Student: The target is a response regulator receiver domain-containing protein from Rhizobiaceae: MLVLIVDPEYLVALDGEQVLSDALECDVQIAMPRDYHAALETHRFDVVLIDVRVVQDDVADAAQRIAAAGANVVLSSLSHVNANGFAAWPGAPVVLKPFDDKTLIEAVKNAATNDRDVSSPPA

The starting binder is a nanobody: QVQLQESGGGLVQAGGSLKLSCTASGLTYPIYRAGWFRQIARKKREFVASIKVSDGSTNYLDSVKGRFIISRDDAKNTLYLQMNSLKPEDTAVYYCAALVFYYEYGEYKESEYWGQGTQVTVSS

Predicted structure:
């Protein structure tokens, strides 16, 4: 399983990488917001964990790019208003920051298993 | 205002050692994770090492494992990078960074602070 983490803050992405790499047999790559389009073109990711602030200005474009790359999305957010979903991207699972280990691990596992159905990720 | 200040850079022969220091001032909340990054001329900044404050766990860039050691001094609020067996490819500007999560006005917030960098030059 190959996971892409996209976050405006380097150390947040590293925190996510450590949680996932310690708990799962997965490889993690990190891209900064300005580089994640290029990252999607160079590798086949199973899951993209991406902060809502990276996608909020054009959710339709981000959704299209991630889907075209064959990956499922998990959104991350600091804002508790997104705890039950990000309104601009209905159906995308959301994990809150700072990451709770169990919550992050389960969200990524669920996203990875659902990419074979081509259906919306679970809530 | 939060400021991170690196020191300890310089010129060293290949095979030599340097110890970098990073001191933080103006922090009102505890550091969650801190790390070292480097930028080789005309290349993107790359991760070198990090430490999670709560449990002391560390991560390293593969090419520096066994040569570099990240640590911190709780009493001095200082982050260190001990660099041993230096190679010419370790030549870069080294930056420290710190991540803070905090609760303010009913919401969780994050801030990532960066130092201005210190030059390390390893001659062959």
């Amino acid at each position: 399983m190959l996971v892409l983490i996209v976050d405006p803050e380097y150390l947040v992405a590293l925190d996510g990488e450590q949680v996932l790499s310690d708990a799962l047999e997965c490889d993690v790559q990190i891209a900064m917001p300005r580089d994640y389009h290029a990252a999607l073109e160079t590798h086949r990711f199973d899951v993209v964990l991406i902060d809502v602030r990276v996608v909020q200005d054009d959710v339709a474009d981000a959704a299209q790019r991630i889907a075209a790359a064959g990956a499922n999305v998990v959104l991350s957010s600091l804002s508790h208003v997104n705890a039950n979903g990000f309104a601009a991207w209905p159906g995308a699972p959301v994990v809150l920051k700072p990451f709770d280990d169990k919550t992050l691990i389960e969200a990524v596992k669920n996203a990875a298993t659902n990419d074979r159905d081509v259906s919306s990720p679970p809530a | 205002q939060v400021q991170l200040q690196e020191s300890g850079g310089g010129l060293v022969q290949a095979g030599g050692s340097l110890k970098l220091s990073c001191t933080a001032s103006g922090l009102t909340y505890p550091i969650y994770r801190a790390g070292w990054f480097r930028q080789i001329a005309r290349k993107k900044r790359e991760f070198v090492a990090s430490i999670k404050v709560s449990d002391g766990s560390t991560n390293y860039l593969d090419s520096v494992k066994g040569r570099f050691i990240i640590s911190r001094d709780d009493a001095k609020n200082t982050l260190y990078l001990q660099m041993n067996s230096l190679k010419p490819e370790d030549t870069a500007v080294y930056y420290c960074a710190a991540l803070v999560f905090y609760y303010e006005y009913g919401e969780y917030k994050e801030s990532e602070y960066w130092g201005q960098g210190t030059q390390v030059t390893v001659s062959s």

How does it sit?

Tutor: The structures and binding effects here, however plausible, are computed rather than measured. Numbering runs sequentially along each chain, without an antibody scheme.

The binder's framework residues Phe37 and Phe47, with Leu99 of CDR3, cover a hydrophobic helical patch made of target Tyr10, Leu11, Val12 and Leu14. Binder Tyr32, Arg33 and Lys52 gather around target Asp15, while CDR3 also reaches the target's loop residues Glu9, Leu78, Lys97 and Pro98.

Student: What does the binder swap Tyr32Phe do in CDR1?

Tutor: Predicted affinity holds about level, so the starting design remains the current lead. The ring loses its hydrogen bond to target Asp15 but still rests against that residue and also meets target Pro98. The hydroxyl seems dispensable.

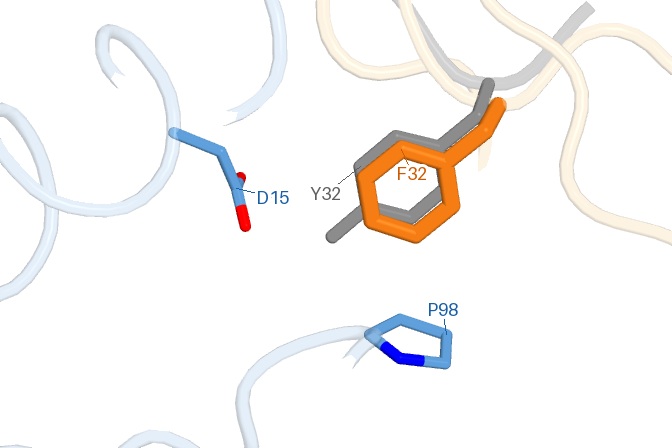
Tyr32Phe beside target Asp15 and Pro98, with the old side chain gray, the new one orange and target residues blue. Each close-up shows one of several predicted models, with close polar atoms joined by dashes; the text counts only contacts that most of the models share.

Student: And Ser57Arg, in CDR2?

Tutor: This candidate outperforms the start in silico and becomes the current lead. Serine hydrogen-bonds to target Gln18, whereas the longer, positive arginine reaches target Asp22 for a salt bridge. Gln18 finds a new partner in the backbone of binder Thr58, so the gain plausibly comes from adding a charge pair while keeping Gln18 satisfied.

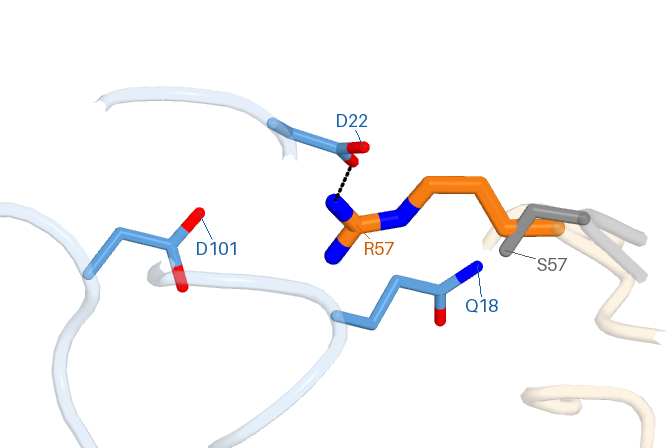
Ser57Arg with target Gln18, Asp22 and Asp101.

Student: What about Leu99Phe, in CDR3?

Tutor: Predicted affinity falls sharply. Leucine nestles against target Leu11 and Val12; phenylalanine keeps both and adds Glu9. The contacts alone don't explain the drop, though the rigid ring may be too bulky here.

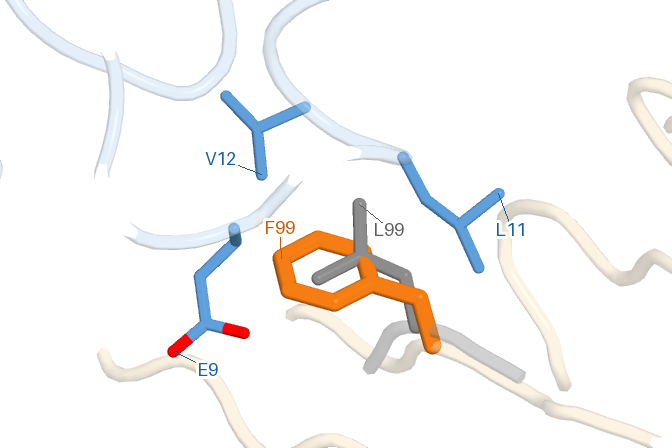
Leu99Phe with target Glu9, Leu11 and Val12.

Student: How does Glu110Arg fare, further along CDR3?

Tutor: It underperforms the current lead in silico. Glutamate forms salt bridges with target Arg53 and Lys97, despite lying near the target's acidic Asp7, Glu9 and Asp51. Arginine pairs with Glu9 but faces like charges in Arg53 and Lys97. Hydrogen bonds from binder Thr58 and Glu112 also disappear. On this mixed surface, reversing the charge seems to trade one repulsion for another.

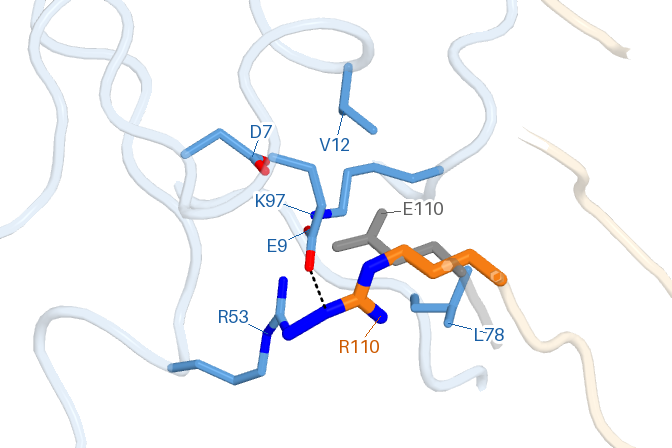
Glu110Arg with target Asp7, Glu9, Arg53, Leu78 and Lys97.

Student: And Tyr32Leu + Tyr108Leu?

Tutor: Predicted affinity falls, so the pair is dropped. Leu32 has no steady contact, whereas the current lead's tyrosine touches target Asp15 and Pro98. In CDR3, position 108 shifts from target Pro98 to Leu78. This candidate alone cannot separate the effects.

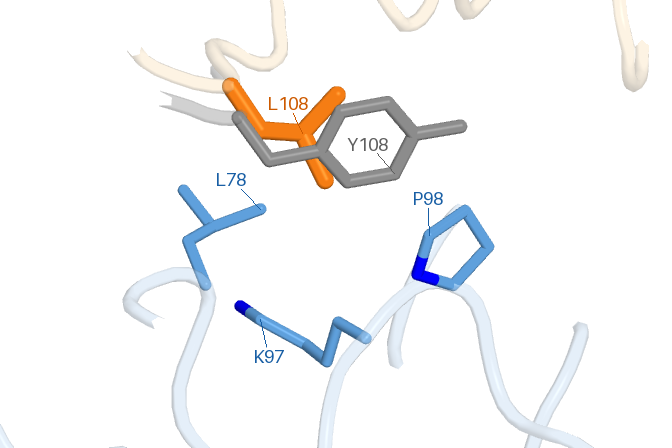
Tyr108Leu with target Leu78, Lys97 and Pro98.

Student: What happens with Leu99Asp?

Tutor: It underperforms badly in silico. No reliable bound arrangement emerges, so its contacts are unknown. Presumably a charged group is costly to bury where leucine meets the nonpolar target Leu11 and Val12.

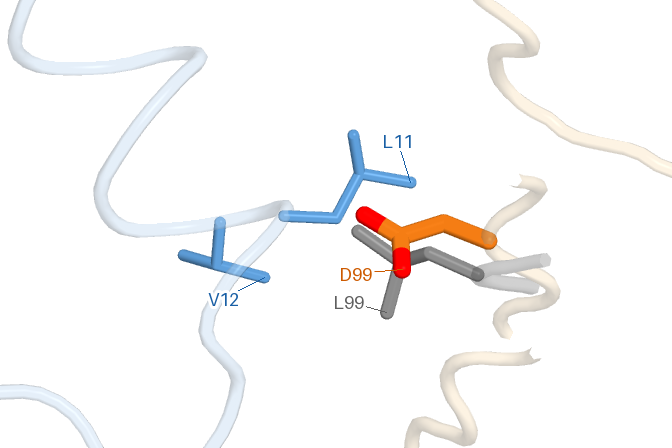
Leu99Asp with target Leu11 and Val12.

Student: And Tyr32Ala?

Tutor: Predicted affinity falls, and tyrosine stays. Alanine holds neither target Asp15 nor Pro98. Since phenylalanine is tolerated, the missing ring probably matters more than the missing hydrogen bond.

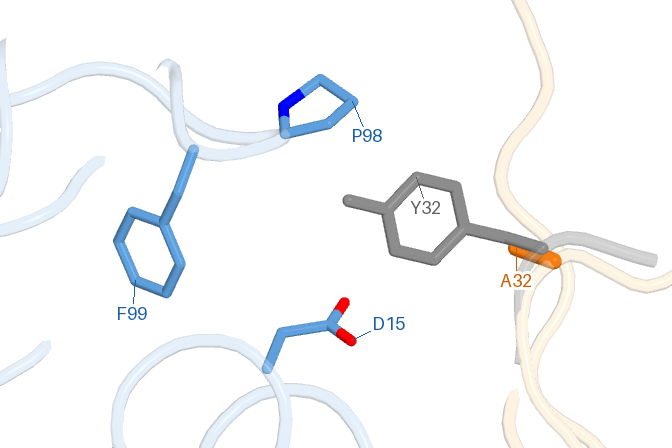
Tyr32Ala with target Asp15, Pro98 and Phe99.

Student: What does Tyr108Leu do by itself?

Tutor: Predicted affinity rises, and the swap joins Ser57Arg in the current lead. The side chain leaves target Pro98 for Leu78, where a branched hydrocarbon may fit more snugly. That points to Tyr32Leu as the liability in the earlier pair.

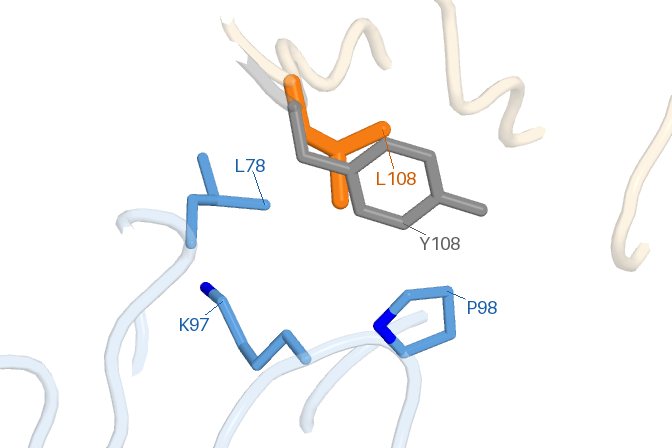
Tyr108Leu with target Leu78, Lys97 and Pro98.

Student: How about Tyr32Ile?

Tutor: In silico, it underperforms by a wide margin. Isoleucine only grazes target Asp15 and leaves Pro98. Binder Lys52 loses its salt bridge to Asp15, Thr58 its bond to target Gln18, and Arg57 a bridge to target Asp101 present in the current lead. New packing, of binder Arg33 against target Leu14 and binder Leu108 against Pro98, doesn't compensate. Branching near the backbone may unsettle the neighbouring loops.

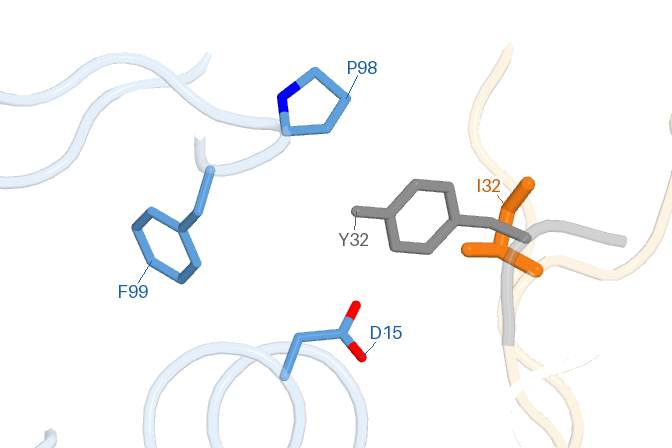
Tyr32Ile with target Asp15, Pro98 and Phe99.

Student: And Glu112Ile, in CDR3?

Tutor: Predicted affinity falls. Glutamate hydrogen-bonds to the backbone of target Tyr10 and Leu11, at the start of a helix, where exposed amide groups typically welcome a negative charge. Isoleucine still touches target Glu9 and Leu11 but cannot make those bonds, which apparently outweigh glutamate's repulsion from Glu9. Binder Arg57 also loses its bridge to target Asp101.

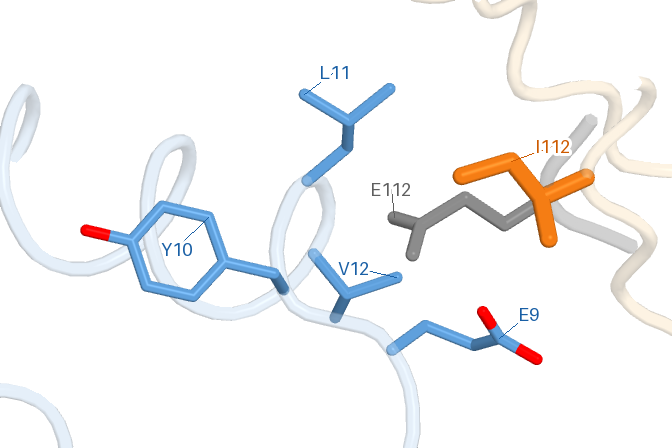
Glu112Ile with target Glu9, Tyr10, Leu11 and Val12.

Student: What comes of Asp55Ser + Glu110Ser?

Tutor: The pair outperforms in silico, and both swaps enter the current lead. Position 55, in CDR2, has no steady contact before or after. Ser110 gives up the bridges to target Arg53 and Lys97, but keeps touching Leu78 and hydrogen-bonds to Glu9. Binder Glu112 no longer sits with its charge close to Glu9, while Arg57's bridge to target Asp101 goes. Less repulsion from the acidic target is a plausible reason, though neither swap is tested alone.

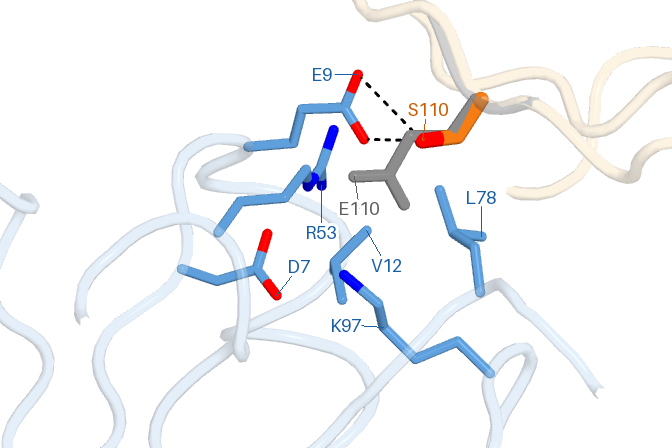
Glu110Ser with target Asp7, Glu9, Arg53, Leu78 and Lys97.

Student: And Arg33Tyr + Leu99Phe?

Tutor: There is a steep fall in predicted affinity. In CDR1, Tyr33 lies along the target helix and keeps the hydrogen bond to Gln18, but lacks arginine's salt bridge to Asp15. Binder Tyr32 loses Asp15 too, although binder Ser50 and Lys52 gain contacts. Phe99 again adds target Glu9. Because Leu99Phe alone is very costly in an earlier lead, the share due to Arg33Tyr is unclear.

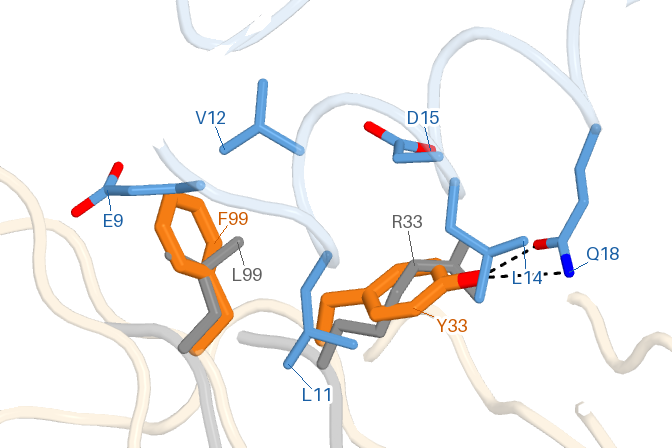
Arg33Tyr + Leu99Phe with target Glu9, Leu11, Val12, Leu14, Asp15 and Gln18.

Student: What about Phe101Tyr, in CDR3?

Tutor: It roughly ties the current lead in silico, so phenylalanine stays. Either ring lies against target Leu78 and Pro98. Tyrosine also touches target Lys97, with no evident benefit.

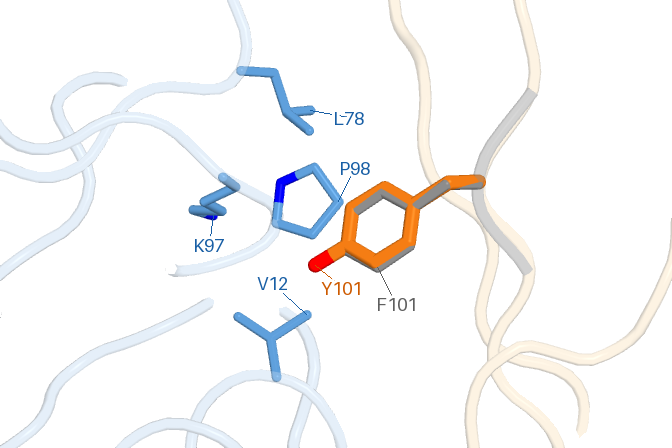
Phe101Tyr with target Val12, Leu78, Lys97 and Pro98.

Student: And Glu112Trp?

Tutor: Predicted affinity falls a long way, and the binder's placement becomes too uncertain to read contacts from. Like isoleucine, tryptophan lacks the carboxylate that bonds to the backbone of target Tyr10 and Leu11, and its bulk may also obstruct the fit.

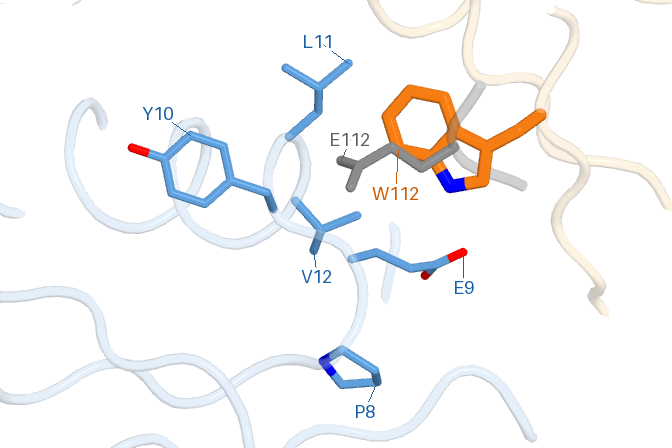
Glu112Trp with target Pro8, Glu9, Tyr10, Leu11 and Val12.

Student: How does Ala97Ser do, at the base of CDR3?

Tutor: Predicted affinity is essentially unchanged, and alanine stays. Both small side chains merely brush target Leu11, which probably leaves the hydroxyl little to do.

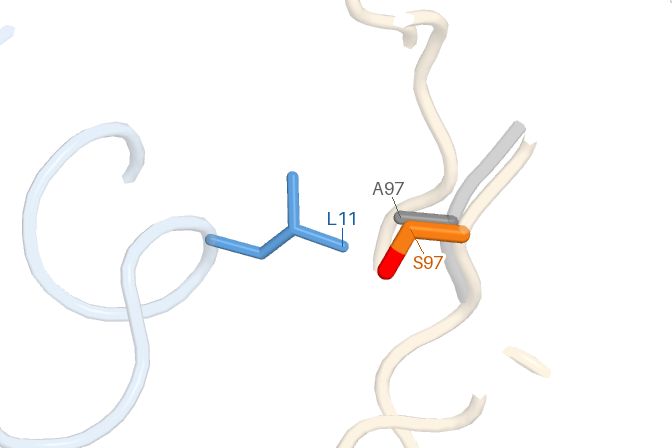
Ala97Ser with target Leu11.

Student: Which design comes out on top?

Tutor: The one carrying Asp55Ser + Ser57Arg + Tyr108Leu + Glu110Ser. It far outperforms the start in silico, with a confidently modelled interface. Its sequence is: QVQLQESGGGLVQAGGSLKLSCTASGLTYPIYRAGWFRQIARKKREFVASIKVSSGRTNYLDSVKGRFIISRDDAKNTLYLQMNSLKPEDTAVYYCAALVFYYEYGELKSSEYWGQGTQVTVSS

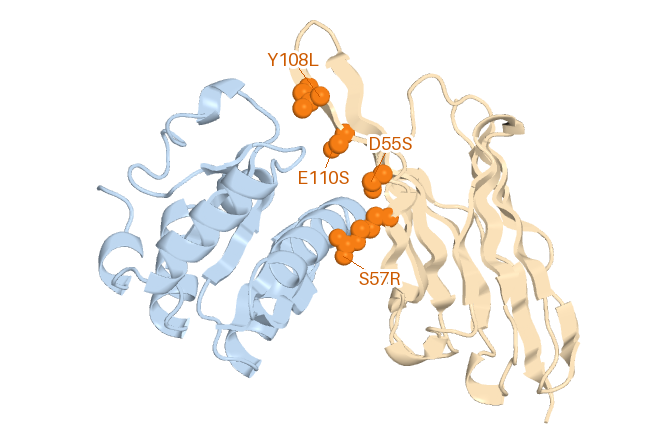
The whole final complex, with the target pale blue, the binder pale orange and side chains that differ from the start as orange spheres.

Student: So what does this target want from a binder?

Tutor: The predictions favor hydrophobic cover for the helical patch around target Leu11, from binder Phe37, Phe47 and Leu99, and for the loops at target Leu78 and Pro98, from leucine at binder position 108 and an aromatic ring at 101. Along the helix's acidic stretch, they favor a ring at binder position 32 beside target Asp15, and arginine at 57 reaching target Asp22. Binder Arg33 and Lys52 pair with Asp15 as well, though, like the framework phenylalanines, they are never varied alone.

Near target Glu9, the models prefer glutamate at binder position 112 for its bonds to the target backbone. A small, neutral, polar residue at 110 also looks suitable, at least alongside Ser55. The binder changes they disfavor are an aliphatic residue at 32, a ring or negative charge at 99, arginine at 110, and a hydrophobic side chain at 112.